# Reading a nanobody interface on ICEBs1 excisionase, one mutation at a time

The target is ICEBs1 excisionase, a small bacterial protein that helps a mobile DNA element leave its host's chromosome. The binder is a nanobody, a single antibody domain that grips mainly through three loops, CDR1, CDR2 and CDR3.

Target sequence: MRTAKETFYFVEDVMKMLGLSRSKAYSIIKQFNSEMEEQGYFTVPGRVNRRYFDSRMNFEPEPKPGRKRARTA

Starting binder sequence: EVQLQASGGGLVQAGGSLRLSCAASGSIGRIYAMAWYRQSPGKERELVAKSFGRFSIYADSVKGRFTISNDAAKNTVDLQMNSLKPEDTAVYYCNANGRRRGGSILDIEDVWGQGTQVTVSS

Folding the sequences together gives this model.
Amino acid sequence: MRTAKETFYFVEDVMKMLGLSRSKAYSIIKQFNSEMEEQGYFTVPGRVNRRYFDSRMNFEPEPKPGRKRARTA
Amino acid sequence: EVQLQASGGGLVQAGGSLRLSCAASGSIGRIYAMAWYRQSPGKERELVAKSFGRFSIYADSVKGRFTISNDAAKNTVDLQMNSLKPEDTAVYYCNANGRRRGGSILDIEDVWGQGTQVTVSS
């Protein structure tokens, strides 16, 4: 039932979140995806798994599992 | 709002070292990236280094000499500047890209600290 927008951040999302040019944002996405592939995970070029990306962004403590918001429907 | 407090800077001889520090405070939601930019007279402001997660981006002119590091628990970013050259003389600005508390991913804020002068004498 989930769409690609709910599963991935696209390059435009990464550009905004990190304050990067399009070229740099694609480079970062490629680096994340290379890491995931080395661990045996499936990736899609040009986008990055949201859960994976968020787990690597840690300028504030990650919310404990199940404590933030349940989810949006 | 989010406020950035930078410290460090000053005058140093070529070949010397300095360490800049920047801390974010205020109504912090989620900070995605923190960075140092610099601006010399007559030039546009340029990215020096940017930190997000465990990744770092550096300007080519500072690679191998400068190291950016972060402390996510304190929302701070430091810039260790070694082997300083006169060309590194500039006003250095701290920057953060973040989201307001309770905001959506589309509510990205771009916050700037006050500049701090770094002067490298030959």
């Amino acid at each position: 039932m989930r769409t690609a927008k709910e599963t991935f951040y696209f390059v435009e999302d990464v550009m905004k979140m990190l304050g990067l040019s399009r070229s740099k944002a694609y480079s970062i996405i490629k680096q994340f995806n290379s890491e995931m592939e080395e661990q045996g995970y499936f990736t899609v070029p040009g986008r990055v798994n949201r859960r994976y990306f968020d787990s690597r962004m840690n300028f504030e403590p990650e919310p404990k599992p199940g404590r933030k918001r349940a989810r949006t429907a | 709002e989010v406020q950035l407090q930078a410290s460090g800077g000053g005058l140093v001889q070529a070949g010397g070292s300095l360490r800049l520090s920047c801390a974010a405070s205020g109504s912090i939601g989620r900070i995605y990236a923190m960075a140092w930019y610099r601006q010399s007279p007559g030039k546009e402001r340029e990215l020096v280094a940017k930190s997000f997660g465990r990744f770092s981006i550096y300007a080519d002119s500072v690679k191998g000499r400068f190291t950016i590091s972060n402390d996510a628990a304190k929302n701070t970013v430091d810039l260790q500047m070694n082997s300083l050259k006169p060309e590194d003389t500039a006003v250095y600005y701290c920057n953060a890209n973040g989201r307001r508390r309770g905001g959506s991913i589309l509510d990205i804020e771009d916050v700037w600290g006050q500049g701090t002068q770094v002067t490298v004498s030959s």

Residue numbers simply count along each chain as shown, so they don't follow an antibody numbering scheme.

The site on the target is a greasy patch with charges around it. Target residues Met17, Leu18, Leu20, Ile28 and Phe32 supply the oily surface, and Phe59 adds an aromatic ring at one side. Lys16, Glu35 and Asp54 bring charge. In the starting model, the binder's Phe52 in CDR2 sits on Leu18, Leu20 and Ile28, while its Arg54 forms a salt bridge with Glu35. From CDR1, Ile31 and Met34 cover Phe59, and Ala33 meets Leu18. From CDR3, Ile108 lies against Lys16 and Met17.

Structures and binding changes alike are a prediction model's estimates; nothing here is measured in a lab. Each variant is built on the parent sequence, meaning the best design so far, and replaces it only if predicted to bind better. Try to answer each question before reading on.

## 1. Glycine 29 to serine, phenylalanine 52 to tyrosine

Q: Do glycine 29 to serine and phenylalanine 52 to tyrosine, made together, impair the predicted binding of this binder to the target?

A: Yes, binding is predicted to be impaired, so the parent sequence stays as it is. In the parent, Gly29 in CDR1 only grazes the target's Glu60, while Phe52 in CDR2 lies on Leu18, Leu20 and Ile28. The model can't place the variant firmly, so there are no new contacts to explain the drop. Nor can we tell which mutation is responsible.

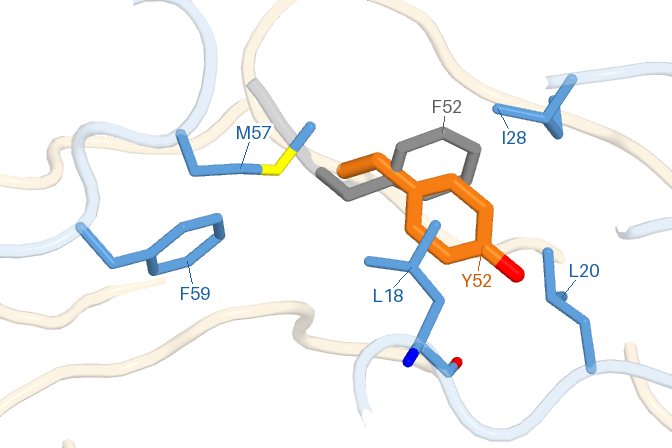
Phenylalanine 52 to tyrosine near the target's Leu18, Leu20 and Ile28, with the old side chain gray, the new one orange, target residues blue, and the variant laid onto the earlier design's pose. In every panel, a dashed line is a polar contact in that particular model; the discussion ignores those that don't recur across predictions.

## 2. Arginine 54 to lysine, isoleucine 57 to valine

Q: Tell me what arginine 54 to lysine plus isoleucine 57 to valine does to predicted affinity for the target.

A: Lowers it, the model predicts, and the parent sequence is kept. Both residues are in CDR2. Arg54 starts out in a salt bridge with the target's Glu35, and Ile57 rests on Leu20. Each mutation looks mild: lysine keeps the positive charge, and valine is just a smaller greasy side chain. Yet the variant has no reliable placement, so the contacts leave the loss unexplained.

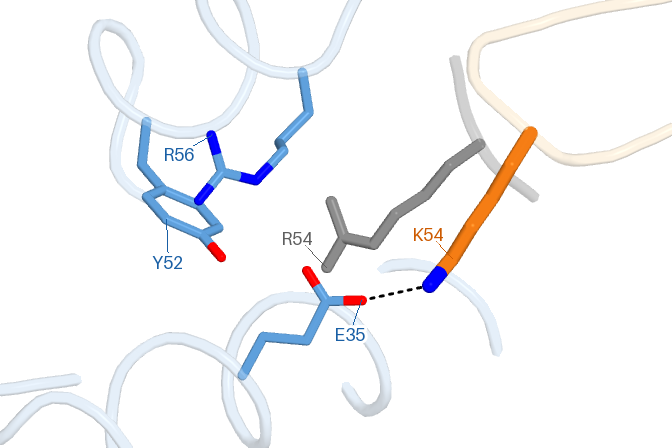
Arginine 54 to lysine, shown with the target's Glu35 and Arg56.

## 3. Tyrosine 32 to tryptophan, phenylalanine 52 to leucine

Q: I was wondering whether you might tell me if changing tyrosine 32 to tryptophan and phenylalanine 52 to leucine makes this a weaker predicted binder of the target.

A: Yes, a weaker binder by prediction, and the parent sequence is unchanged. Tyr32 in CDR1 begins against the target's Met17, and Phe52 in CDR2 covers Leu18, Leu20 and Ile28. Once more the model gives no trustworthy position for the new side chains. One possible factor is that leucine has no aromatic ring to spread over that patch, but the tryptophan could equally be at fault.

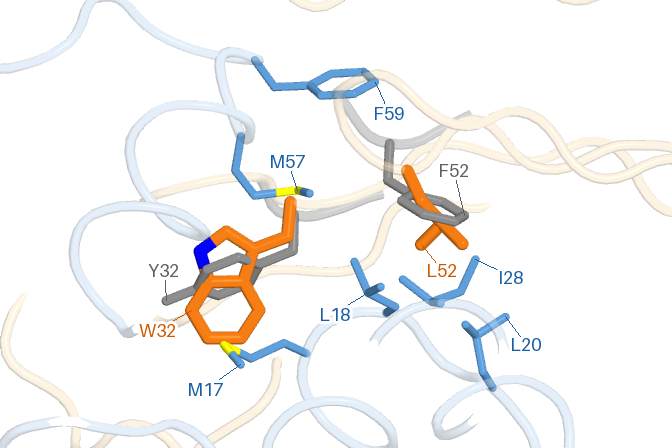
Tyrosine 32 to tryptophan and phenylalanine 52 to leucine near the target's Met17, Leu18, Leu20 and Ile28, with the variant laid onto the earlier design's pose.

## 4. Phenylalanine 52 to tyrosine, isoleucine 57 to glutamate

Q: Classify the effect of phenylalanine 52 to tyrosine with isoleucine 57 to glutamate on predicted interface affinity: enhancing, neutral, or detrimental?

A: Enhancing, according to the model, so both mutations join the parent sequence. In CDR2, Tyr52 keeps the contacts Phe52 had with the target's Leu18, Leu20 and Ile28. Residue 57 changes partner: Ile57 touched Leu20, whereas Glu57 forms a salt bridge with Lys24. Opposite charges meeting probably help, though the two mutations aren't separated. In CDR3, Leu106 also gains contact with Asp13 and a hydrogen bond from its backbone to Lys16.

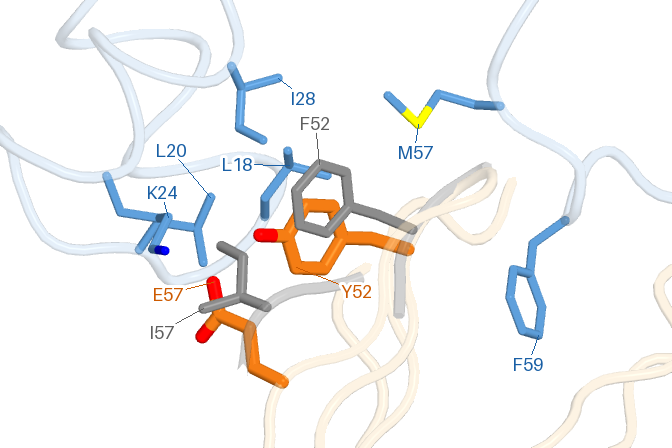
Phenylalanine 52 to tyrosine and isoleucine 57 to glutamate, shown with the target's Leu18, Leu20, Lys24 and Ile28.

## 5. Aspartate 110 to glutamate

Q: Does aspartate 110 to glutamate impair the predicted binding of this binder to the target?

A: No, it is predicted to improve binding, and Glu110 is carried forward. This CDR3 residue has no steady contact with the target before or after, and the acid is merely a little longer. The differences appear elsewhere. Tyr32 now hydrogen-bonds to the target's Asp54 and touches Met57, and the Asn97 side chain bonds to the backbone of Lys16, while Leu106 loses its own backbone bond to Lys16. How residue 110 would cause this, the contacts don't say.

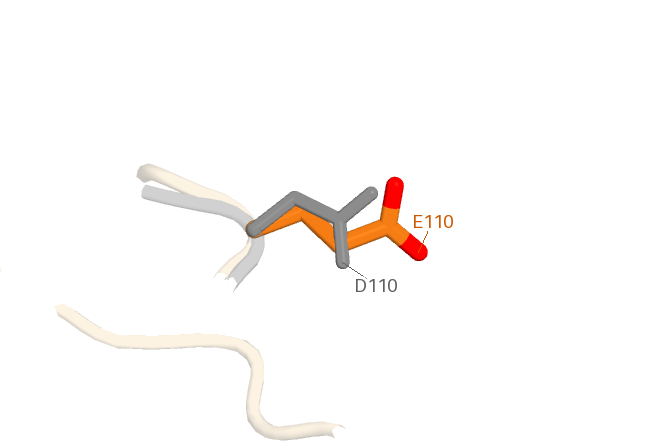
Aspartate 110 to glutamate, with no target residue close enough to be drawn.

## 6. Tyrosine 52 to phenylalanine, isoleucine 108 to leucine

Q: Tell me what tyrosine 52 to phenylalanine plus isoleucine 108 to leucine does to predicted affinity for the target.

A: It should lower it, so the parent sequence keeps Tyr52 and Ile108. Both new side chains hold their old neighbors: Phe52 in CDR2 still covers the target's Leu18, Leu20 and Ile28, and Leu108 in CDR3 still meets Lys16 and Met17. The losses lie nearby. Lys50 gives up a hydrogen bond to the backbone of Gly19, and Leu106 comes away from Tyr9 and Asp13. Which mutation sets this off is unclear.

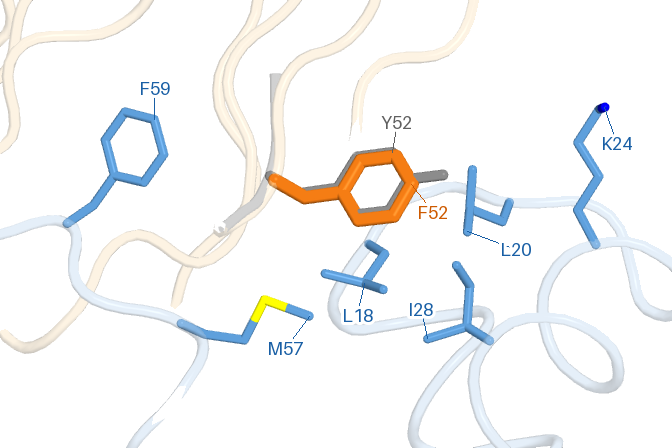
Tyrosine 52 to phenylalanine, shown with the target's Leu18, Leu20, Lys24 and Ile28.

## 7. Tyrosine 52 to methionine, leucine 106 to threonine

Q: I was wondering whether you might tell me if changing tyrosine 52 to methionine and leucine 106 to threonine makes this a weaker predicted binder of the target.

A: Yes, a much weaker binder by prediction, and neither mutation is kept. Met52 in CDR2 still reaches the target's Leu18 and Leu20 but no longer Ile28. In CDR3, Leu106 rested on Tyr9 and Asp13, and Thr106 makes only slight contact with Lys16. Threonine is smaller and more polar than leucine, which may explain part of the loss. The pair can't be untangled.

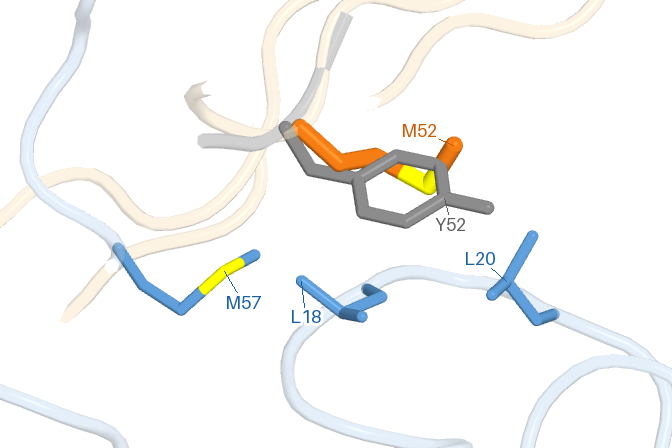
Tyrosine 52 to methionine near the target's Leu18, Leu20 and Met57, with the old binder laid onto the new pose.

## 8. Leucine 106 to lysine, isoleucine 108 to serine

Q: Classify the effect of leucine 106 to lysine with isoleucine 108 to serine on predicted interface affinity: enhancing, neutral, or detrimental?

A: Detrimental, the model predicts, so the parent sequence stands. In CDR3, Leu106 leaves the target's Tyr9 and Asp13. Lys106 makes a backbone hydrogen bond to Lys16, but its positive charge lies near that of Lys5, a likely source of repulsion. Ser108 keeps Lys16 and loses Met17. The whole binder also shifts, with Arg30 moving from Asp54 to Asn58, Phe59 and Glu60.

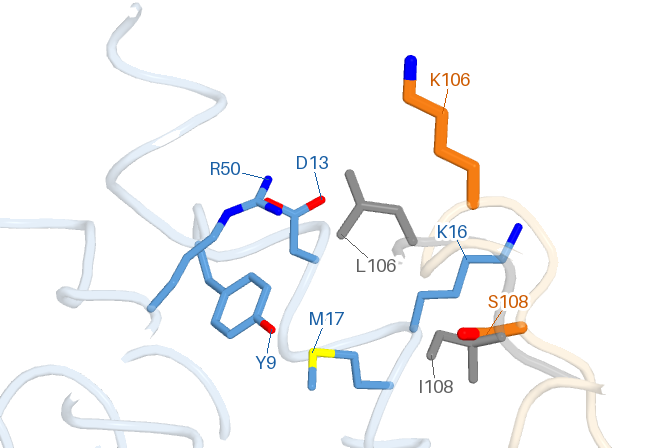
Leucine 106 to lysine and isoleucine 108 to serine, shown with the target's Tyr9, Asp13, Lys16 and Met17.

## 9. Glycine 29 to serine

Q: Does glycine 29 to serine, on its own, impair the predicted binding of this binder to the target?

A: No; predicted binding is left about where it was, and the parent sequence keeps Gly29. This CDR1 position has no steady contact with the target in either form, which fits the small effect. The one recorded change is at a distance, where Glu57 loses its packing against Lys24. Serine appears tolerable here, at least on this parent.

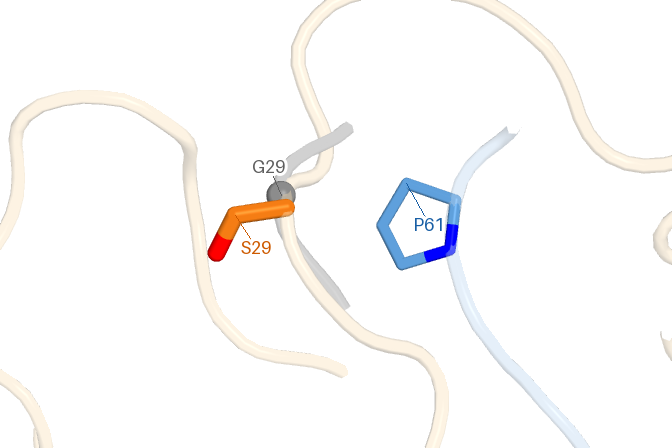
Glycine 29 to serine, shown with the target's Pro61.

## 10. Glycine 98 to leucine, serine 104 to glycine

Q: Tell me what glycine 98 to leucine plus serine 104 to glycine does to predicted affinity for the target.

A: Raises it, by the model's estimate, and both mutations enter the parent sequence. The two positions are in CDR3, and neither has a steady target contact before or after. The contacts therefore give no reason for the gain. An effect on the loop itself is conceivable, but nothing here shows one, and the mutations aren't tested apart.

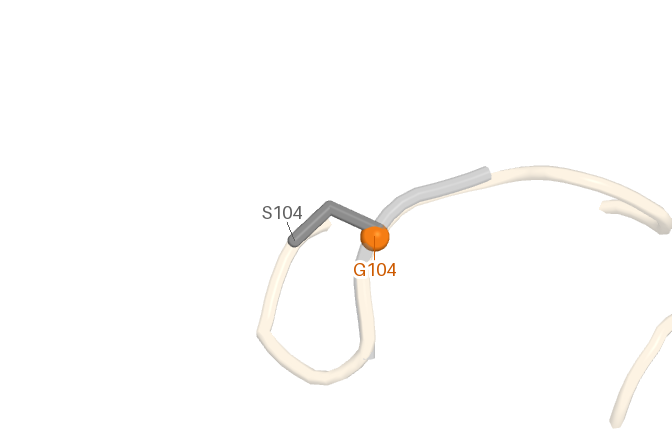
Serine 104 to glycine, with no target residue close enough to be drawn.

## 11. Arginine 54 to valine, isoleucine 105 to serine

Q: I was wondering whether you might tell me if changing arginine 54 to valine and isoleucine 105 to serine makes this a weaker predicted binder of the target.

A: Yes, weaker by prediction, and the parent sequence is retained. Arg54 in CDR2 pairs with the target's Glu35, though it also sits near the like charge of Arg56. Val54 has no steady contact at all. In CDR3, Ile105 gives up its packing on Tyr9, and Ser105 hydrogen-bonds to Arg50 instead. Losing the salt bridge is a plausible cost, but the serine may contribute too.

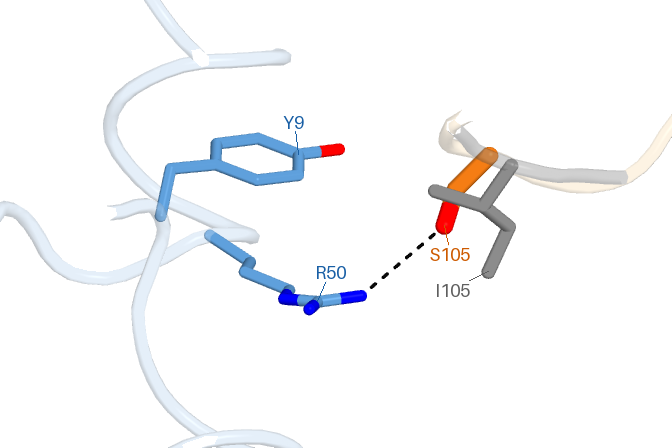
Isoleucine 105 to serine, shown with the target's Tyr9 and Arg50.

## 12. Tyrosine 52 to phenylalanine, glutamate 57 to isoleucine

Q: Classify the effect of tyrosine 52 to phenylalanine with glutamate 57 to isoleucine on predicted interface affinity: enhancing, neutral, or detrimental?

A: Detrimental, and strongly so in the prediction; Tyr52 and Glu57 remain. This variant puts the starting residues back at both CDR2 positions. Phe52 keeps the target's Leu18, Ile28 and Met57 but loses Leu20. Ile57 touches Lys24 and Ile28 but can't form the salt bridge, a likely part of the cost. The pose shifts as well, and Tyr32 trades its bond to Asp54 for one to the backbone of Met17.

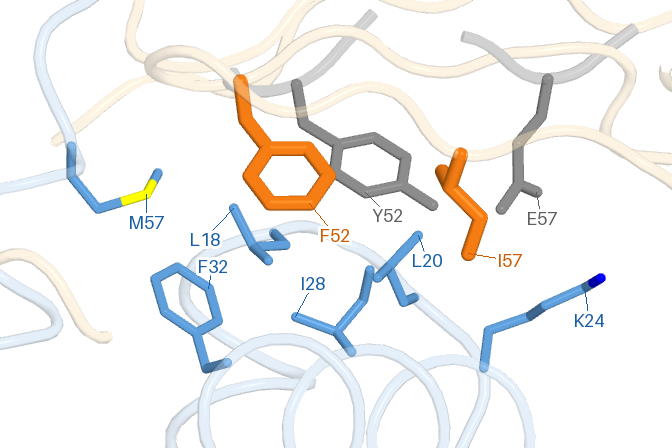
Tyrosine 52 to phenylalanine and glutamate 57 to isoleucine, shown with the target's Leu18, Leu20, Lys24 and Ile28.

## 13. Alanine 33 to aspartate

Q: Does alanine 33 to aspartate impair the predicted binding of this binder to the target?

A: Yes, binding is predicted to be badly impaired, and Ala33 stays. In the parent, this small CDR1 residue sits against the target's Leu18. The model finds no dependable position for the variant, so there are no new contacts to read. Since this is a single mutation, the loss does belong to it. A negative charge facing a greasy leucine is a likely reason.

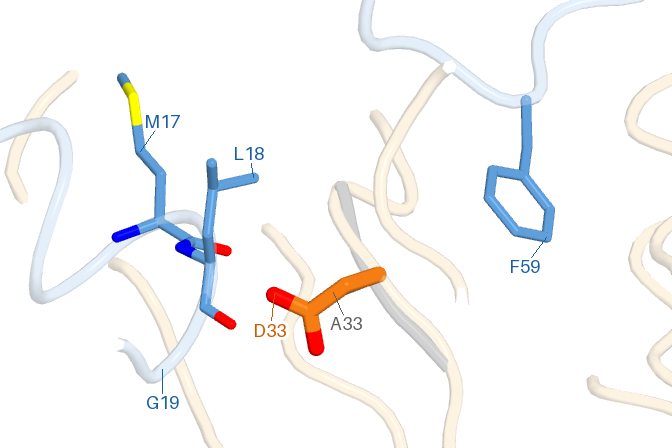
Alanine 33 to aspartate near the target's Met17, Leu18, Gly19 and Phe59, with the variant laid onto the earlier design's pose.

## 14. Isoleucine 31 to asparagine, tyrosine 52 to tryptophan

Q: Tell me what isoleucine 31 to asparagine plus tyrosine 52 to tryptophan does to predicted affinity for the target.

A: The model has it falling sharply, and the parent sequence is unchanged. Ile31 in CDR1 packs on the target's Phe59 and shares a backbone-to-backbone hydrogen bond with it; Asn31 hardly meets it. In CDR2, Trp52 keeps every contact of Tyr52 and adds Lys24, so more contact isn't enough to rescue the variant. The pose shifts, and the Arg54 salt bridge with Glu35 is lost. Polar asparagine suits Phe59 poorly, but the tryptophan may share the blame.

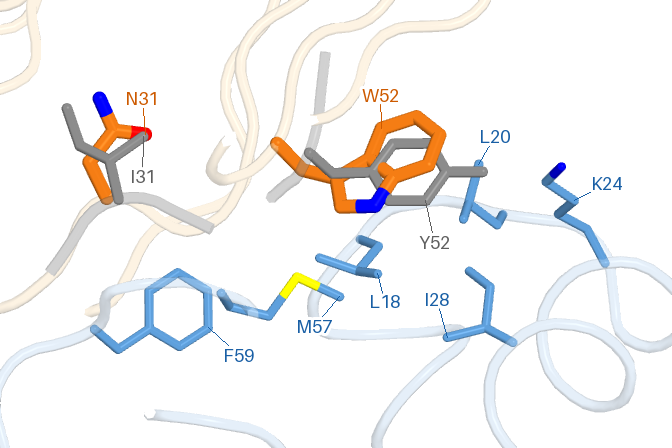
Tyrosine 52 to tryptophan and isoleucine 31 to asparagine, shown with the target's Leu18, Leu20, Ile28 and Phe59.

## 15. Isoleucine 108 to threonine

Q: I was wondering whether you might tell me if the isoleucine 108 to threonine change makes this a weaker predicted binder of the target.

A: Yes, a weaker binder in the model's view, so Ile108 is kept. Thr108 in CDR3 still touches the target's Lys16 and Met17, and nearby Lys50 and Asn97 even gain contacts with Gly19, Leu20 and Leu18. A contact list alone would miss this loss. Threonine's more polar side chain may simply suit Met17 less well.

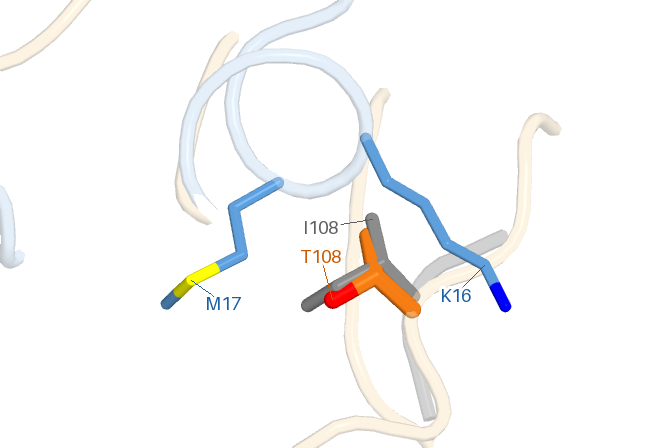
Isoleucine 108 to threonine, shown with the target's Lys16 and Met17.

## 16. Isoleucine 105 to valine, leucine 106 to isoleucine

Q: Classify the effect of isoleucine 105 to valine with leucine 106 to isoleucine on predicted interface affinity: enhancing, neutral, or detrimental?

A: Neutral, as far as the model can tell, and the parent sequence is left alone. In CDR3, Val105 still packs on the target's Tyr9, and Ile106 still rests on Tyr9 and Asp13 while adding a backbone hydrogen bond to Lys16. Greasy side chains replace greasy side chains, which probably explains why so little changes.

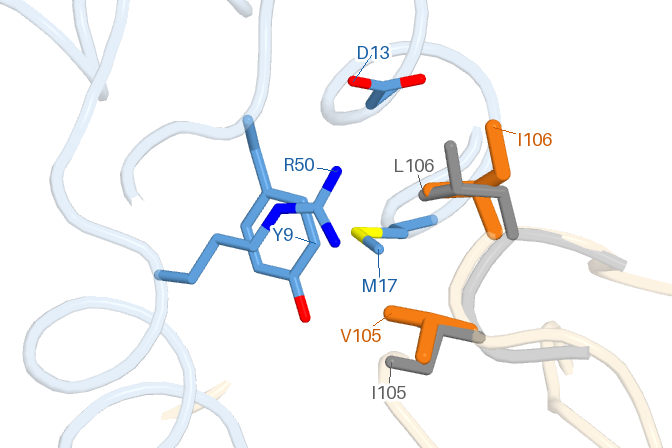
Leucine 106 to isoleucine and isoleucine 105 to valine, shown with the target's Tyr9, Asp13 and Arg50.

## The best design

The best design carries Tyr52, Glu57, Leu98, Gly104 and Glu110. It is predicted to bind far better than the starting design, with moderate confidence in the modelled interface.

Final binder sequence: EVQLQASGGGLVQAGGSLRLSCAASGSIGRIYAMAWYRQSPGKERELVAKSYGRFSEYADSVKGRFTISNDAAKNTVDLQMNSLKPEDTAVYYCNANLRRRGGGILDIEEVWGQGTQVTVSS

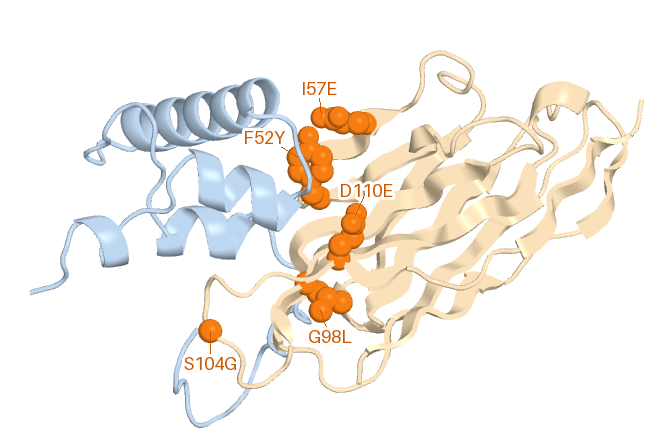
The whole final complex, with the target pale blue, the binder pale orange, and the side chains that differ from the start as orange spheres.

## What this target wants from a binder

The predictions favor a tyrosine at 52, over the target's Leu18, Leu20, Ile28 and Met57. Phenylalanine, methionine and tryptophan all do worse there on the later parents, though always alongside a second mutation. Beside it, they favor an acid at 57 to pair with Lys24, a gain seen only together with Tyr52.

Arginine at 54 looks worth keeping for Glu35: lysine and valine both appear in weaker variants, again with partners. Position 33 calls for something small and uncharged against Leu18, and aspartate alone is very costly there. Isoleucine at 31 suits Phe59, while asparagine appears only in a much weaker pair.

In CDR3, isoleucine at 108 is the safest choice. Threonine alone weakens predicted binding, and leucine and serine occur in weaker pairs. Positions 105 and 106 accept exchanges among greasy side chains near Tyr9, but polar or charged replacements there come with losses.

What to avoid, then, is polarity or charge facing the greasy patch, and giving up the pairings with Lys24 and Glu35. Keep some humility too: the gains from changes at 98, 104 and 110 come without any direct contact to the target, so contacts alone don't tell the whole story.